Target, a nucleotidyltransferase from Synergistota: MISFDQYEWALERYGEMLDYWKEAEQNRQADRLVLEAAREALVRRFEYLVESAWKTCKRLLIETEGYSGEIGPKTLFRLAGGLGMLDAETWITFWDAHLGTSHDYSEEKSGALLHHAEALEKQASLLLDAMRLKLAAGAGDG

Starting nanobody: QVQLQESGGGLVQAGGSLRLSCAASGNISSIKDMGWYRQAPGKEREFVAAIVPGDNTFYADSVKGRFTISRDNAKNTVYLQMNSLKPEDTAVYYCASLDDDYWGQGTQVTVSS

The site centred on the target's loop from G66 to G72 and the following helix, which carries K74, T75, R78 and L79. Initially, the binder's CDR2 lay against target Y67, binder D33 and L98 met T75, and binder D101 paired with K74 and R78. Numbering is sequential along each chain, not an antibody scheme. All structures and binding outcomes were computed, and none was checked by experiment. Each design modified the incumbent, the best binder so far.

## Design 1: L98->I

L98->I sharply reduced predicted binding relative to the starting nanobody. In CDR3, L98 had rested on target T75 and hydrogen-bonded to R78 through its backbone. The variant could not be placed reliably; isoleucine's branching near the backbone may have fitted poorly.

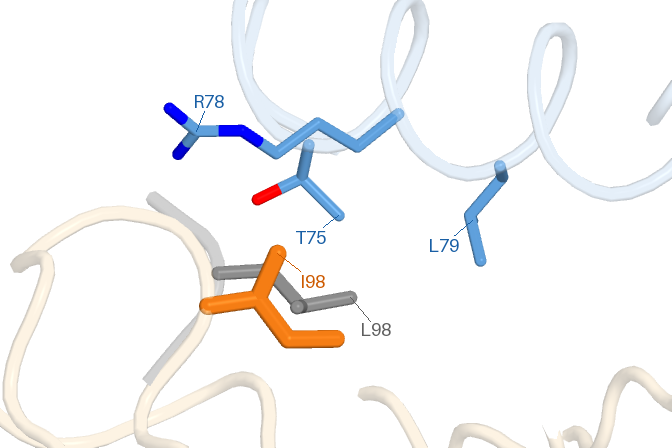
L98->I beside target T75, R78 and L79, with the old side chain gray, the new one orange and target residues blue. In every panel, a dashed line is a polar contact in that particular model; the discussion ignores those that don't recur across predictions.

## Design 2: D99->E

D99->E held the predicted advantage and became the incumbent. In CDR3, D99 had only grazed target G72, K74 and T75. Glutamate packed against G72 and K74 and hydrogen-bonded to the K74 and T75 backbone and the T75 side chain. Its extra methylene probably brought the carboxylate within reach of the helix's first turn, where backbone amides often lack partners.

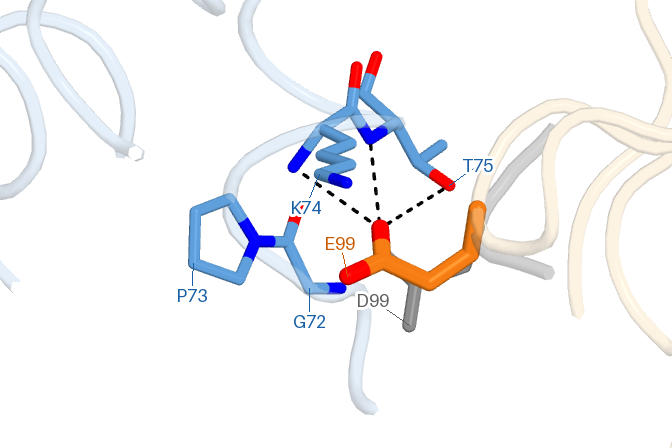
D99->E beside target G72, P73, K74 and T75.

## Design 3: D33->I/E99->Y

D33->I/E99->Y badly hurt modelled binding. No dependable pose emerged. Both D33, in CDR1, and E99 had hydrogen-bonded to target T75, so losing either carboxylate could have been responsible.

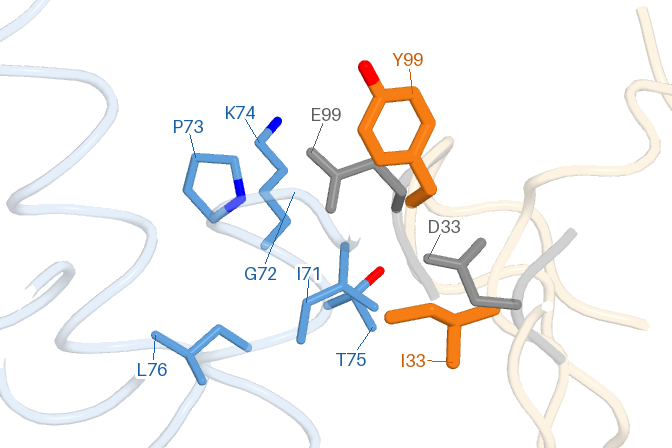
D33->I/E99->Y laid onto the incumbent's pose, near target I71 through L76.

## Design 4: P53->K

With P53->K, predicted affinity stayed about level, and the incumbent remained. This CDR2 proline had skimmed target E70 and I71, and lysine merely brushed Y67 and E70. No salt bridge formed, while binder V52 left target I71 and binder E99 lost its backbone hydrogen bond to T75.

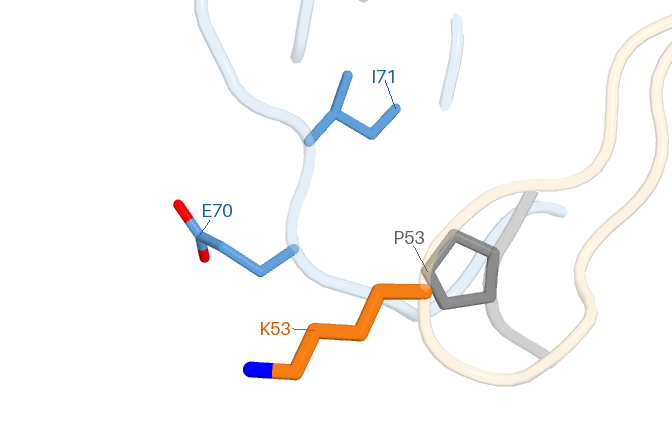
P53->K beside target E70 and I71.

## Design 5: L98->F

L98->F reduced predicted binding and was set aside. Phenylalanine kept leucine's packing on target T75 and R78 and its backbone bond to R78. Binder Y37 gained contact with R78 and binder D101 a salt bridge to K74, but E99 lost its backbone bond to T75. These mixed changes did not clearly explain the decline.

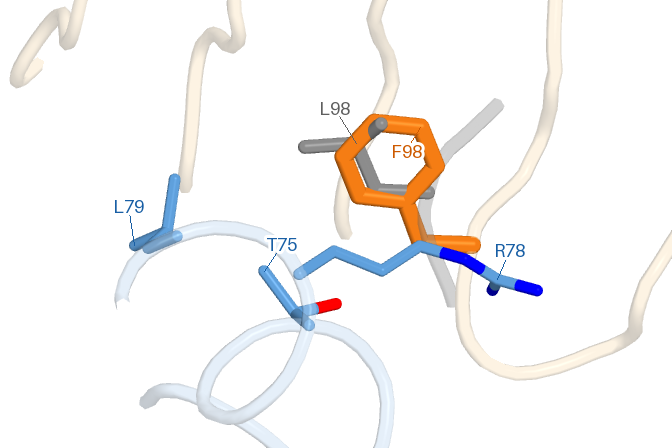
L98->F beside target T75, R78 and L79.

## Design 6: L98->E

Against L98->E, the incumbent held a large predicted advantage. Although target R78 offered an opposite charge nearby, the variant had no credible placement. Leucine's packing against T75 and R78 probably depended on a nonpolar surface that glutamate could not supply.

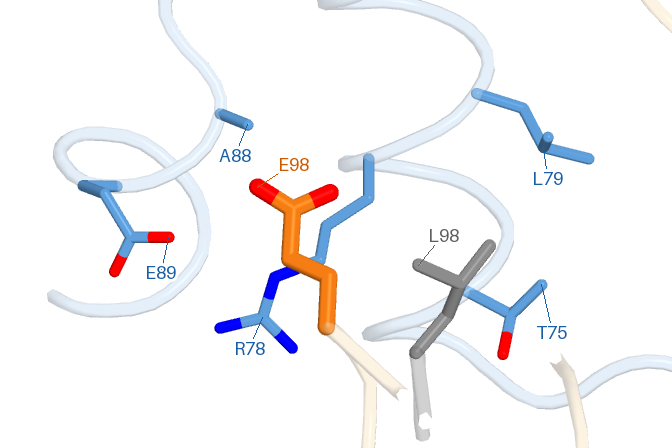
L98->E laid onto the incumbent's pose, near target T75, R78, L79 and E89.

## Design 7: D33->Y/L98->Q

D33->Y/L98->Q severely hurt computed binding and left the pose uncertain. Both original residues had touched target T75. A bulky ring at 33 or a polar amide at 98 might have disturbed that region, but their effects could not be separated.

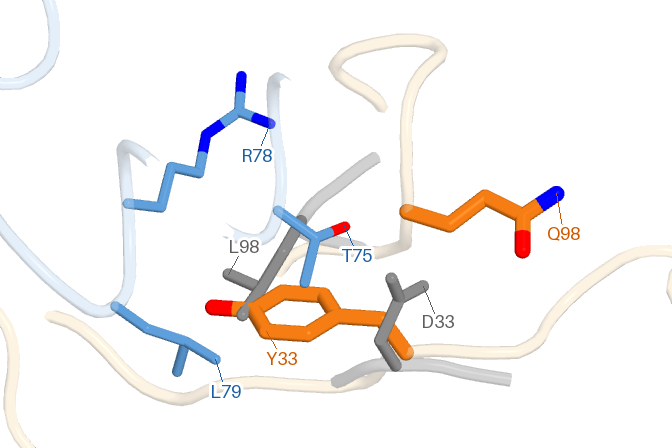
D33->Y/L98->Q with target T75, R78 and L79.

## Design 8: L98->Y

Predicted affinity went down with L98->Y. Tyrosine still covered target T75 and R78 and also reached L79, but the backbone bond to R78 disappeared. Binder E99 lost hydrogen bonds to K74 and T75, and V52 traded target I71 for L79. Accommodating the hydroxyl-bearing ring may have pulled CDR3 out of alignment.

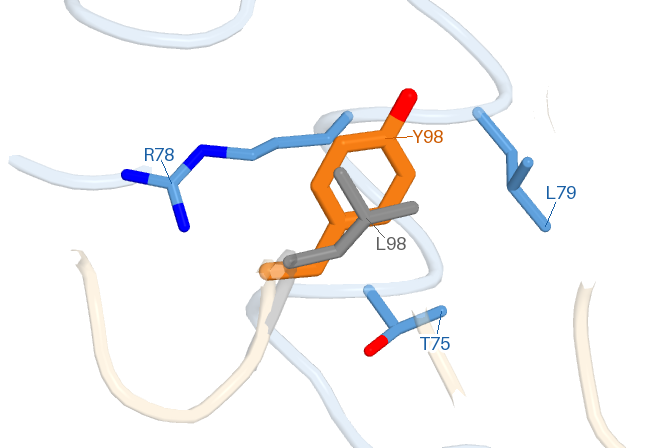
L98->Y beside target T75, R78 and L79.

## Design 9: F58->D

F58->D greatly weakened predicted binding. In CDR2, F58 had lain against target E65, Y67 and L79. Aspartate instead formed a salt bridge with R78 in a shifted pose, where binder Y37 and F47 also met R78, while V52 and N56 lost contacts with the target loop. The new charge pair apparently could not replace the hydrophobic packing.

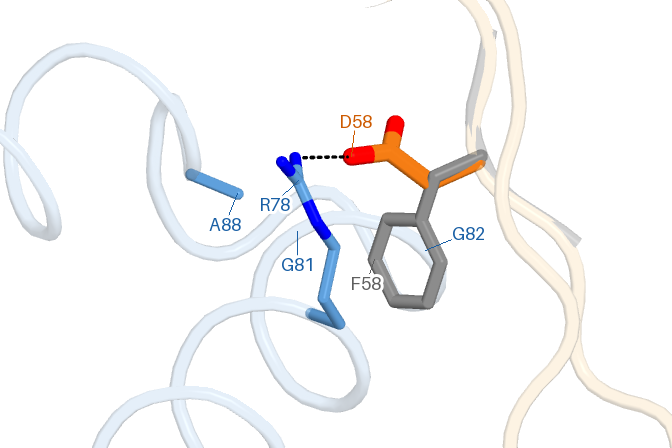
F58->D with the old binder laid onto the new pose, near target R78, G81, G82 and A88.

## Design 10: P53->K/F58->L

The predicted advantage went to P53->K/F58->L, which became the incumbent, retaining E99. K53 now formed a salt bridge with target E70. L58 kept the contact with L79 but exchanged E65 and Y67 for G82 and L83, and binder V52 also reached L79. Since lysine alone had tied, leucine probably enabled the gain, through its own packing or by helping lysine reach E70. It was not tested alone.

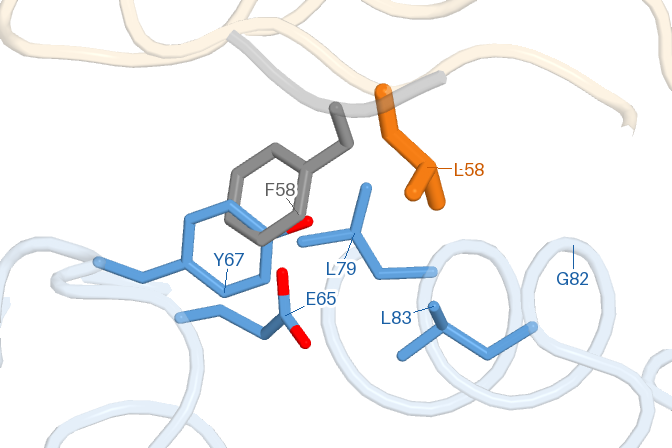
F58->L beside target E65, Y67, L79, G82 and L83.

## Design 11: V52->I

V52->I neither helped nor hurt modelled binding appreciably and was not kept. Both side chains sat against target Y67 and L79, so the extra carbon in CDR2 found no new partner.

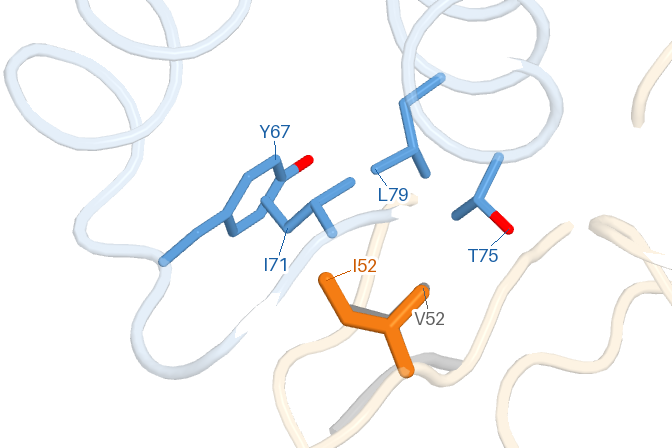
V52->I beside target Y67, I71, T75 and L79.

## Design 12: V52->W/L98->P

Expected affinity fell steeply with V52->W/L98->P, and no reliable complex emerged. Tryptophan may have crowded target Y67 and L79, or proline may have distorted the CDR3 backbone that bonded to R78.

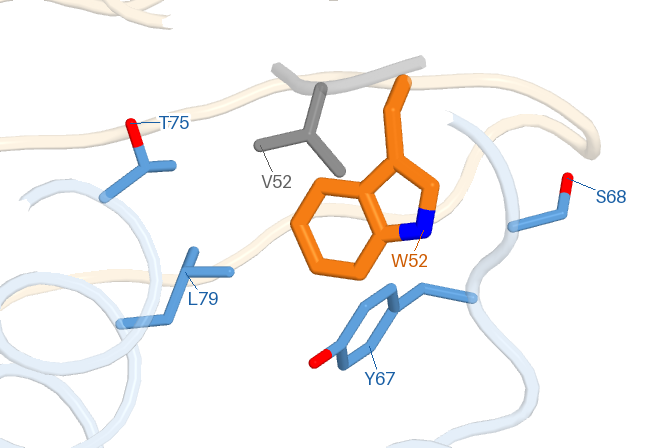
V52->W beside target Y67, S68, T75 and L79.

## Design 13: N56->D/L98->I

N56->D/L98->I strongly reduced predicted binding. In CDR2, N56 had touched target Y67 and hydrogen-bonded to the G66 backbone; the variant's contacts were unresolved. Because L98->I alone had been similarly damaging in the starting nanobody, this said little about aspartate at 56.

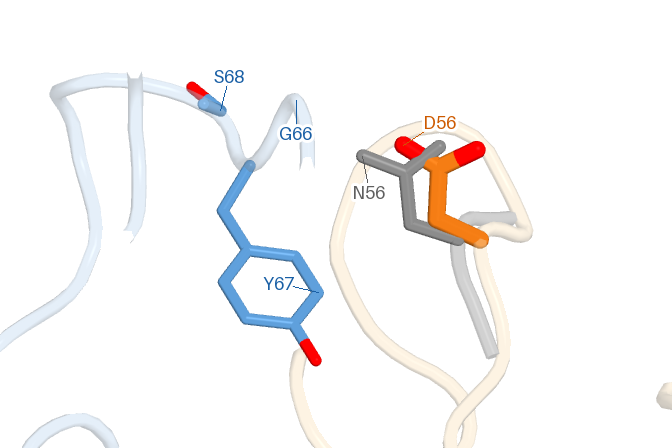
N56->D laid onto the incumbent's pose, near target G66, Y67 and S68.

## Design 14: L98->F

L98->F, now alongside K53 and L58, beat the incumbent in predicted binding and replaced it. Phenylalanine again preserved the contacts with target T75 and R78. Binder E99 again lost its backbone bond to T75, but this time gained a hydrogen bond to the G72 backbone. The reversal from design 5 suggested that the CDR2 substitutions had changed how CDR3 accommodated the ring.

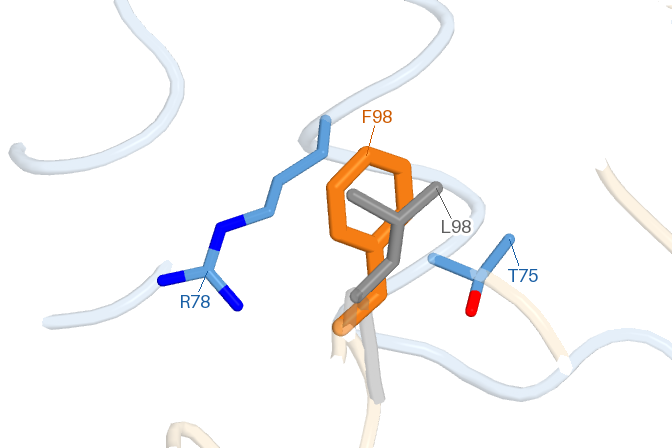
L98->F beside target T75 and R78.

## Design 15: D33->T/D101->Q

D33->T/D101->Q did heavy damage to computed binding, leaving no trustworthy pose. In CDR3, D101 had formed salt bridges with target K74 and R78 while sitting near the like-charged D96. Neutralizing it may have cost more attraction than it relieved repulsion, although altering binder D33's bond to T75 could also have contributed.

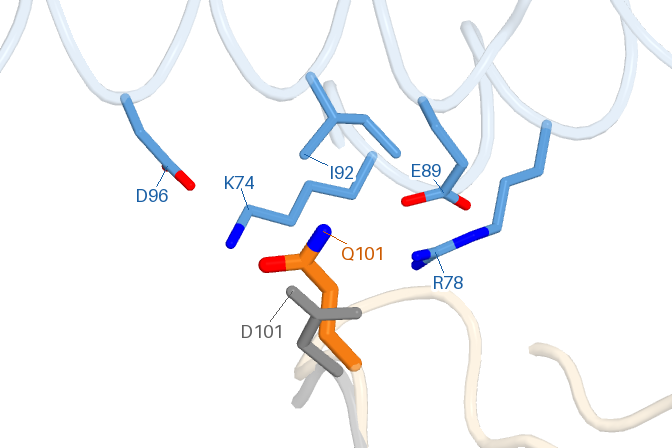
D101->Q laid onto the incumbent's pose, near target K74, R78 and D96.

## Design 16: E99->L

Predicted affinity dropped sharply with E99->L, and the binder's placement became uncertain. Leucine's side chain could not reproduce glutamate's hydrogen bonds around target G72, K74 and T75, suggesting that packing alone was insufficient here.

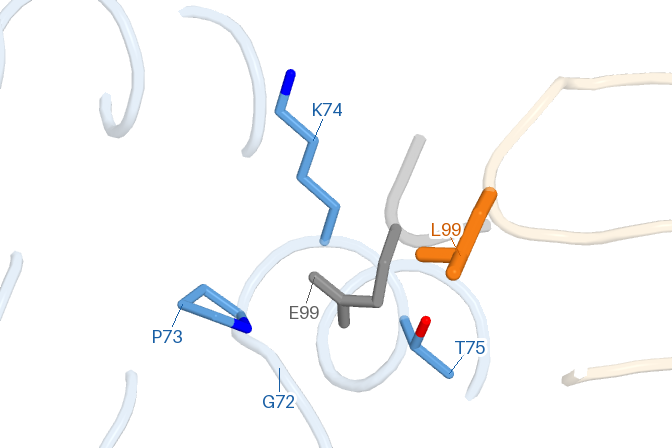
E99->L beside target G72, P73, K74 and T75.

## Design 17: L58->V

L58->V greatly reduced modelled binding. Valine retained target L79 and L83 and touched Y67 but lost G82, while binder K53 stopped packing against S68 and E70. The shorter side chain may have reseated CDR2, though the penalty was large for such modest changes.

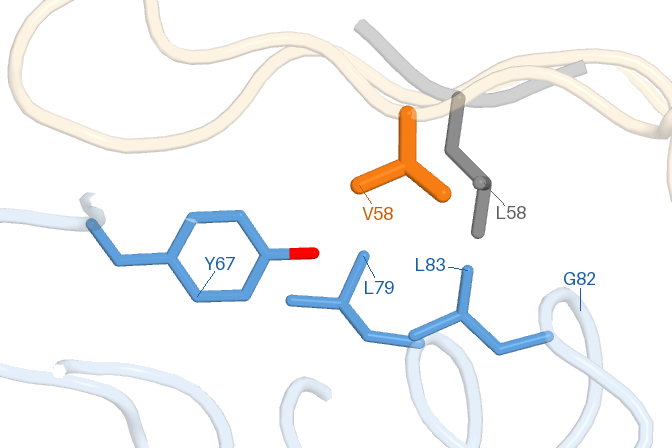
L58->V beside target Y67, L79, G82 and L83.

## Design 18: F98->H

Against F98->H, the prediction favored the incumbent by a wide margin. Histidine still touched target T75 and R78 but lost the backbone bond to R78. Binder L58 also left G82, and E99 lost its bond to G72. A smaller, more polar ring apparently supported this arrangement poorly.

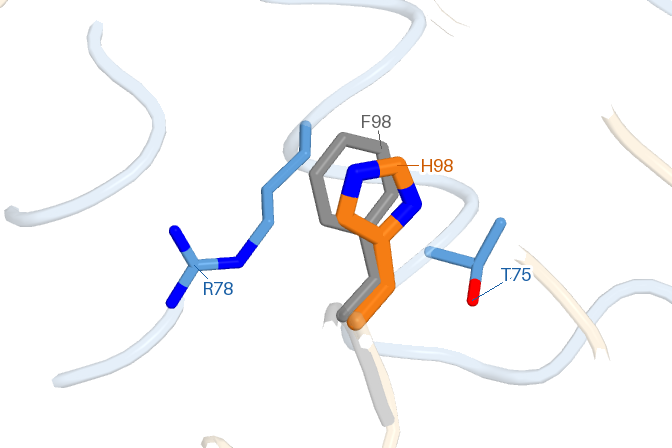
F98->H beside target T75 and R78.

## The resulting binder

Design 14 was the best overall, carrying P53->K/F58->L/L98->F/D99->E. Its predicted binding was far better than the starting nanobody's, and its interface was modelled with confidence.

Final sequence: QVQLQESGGGLVQAGGSLRLSCAASGNISSIKDMGWYRQAPGKEREFVAAIVKGDNTLYADSVKGRFTISRDNAKNTVYLQMNSLKPEDTAVYYCASFEDDYWGQGTQVTVSS

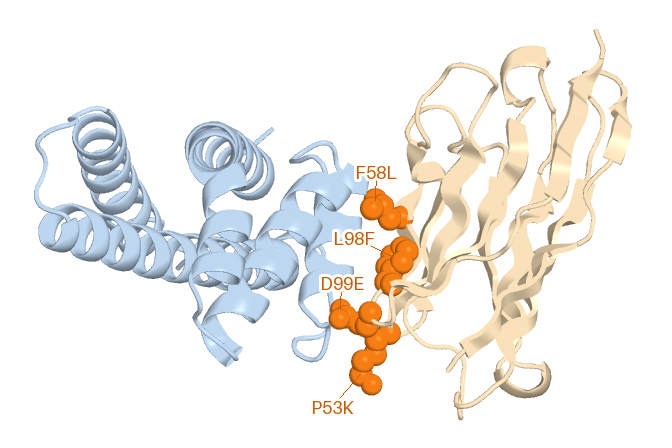
The final complex, with the target pale blue, the binder pale orange and side chains that differ from the start as orange spheres.

## What the predictions favored

In CDR3, the predictions favored glutamate at binder position 99, hydrogen-bonding around target G72, K74 and T75. Aspartate seemed too short, and leucine fared far worse than glutamate. Position 98 suited leucine or phenylalanine against T75 and R78, with its backbone bond to R78 intact; phenylalanine won only alongside K53 and L58.

In CDR2, they favored leucine at 58 against target L79, G82 and L83, together with lysine at 53 facing E70. Valine and isoleucine served about equally at 52. Binder D33, N56 and D101 looked worth preserving for their contacts with target T75, Y67 and the K74 and R78 pair, respectively, although none was substituted alone.

The clearest choices to avoid, by these predictions, were isoleucine, glutamate, histidine or tyrosine at 98, aspartate or valine at 58, and loss of the carboxylate at 99.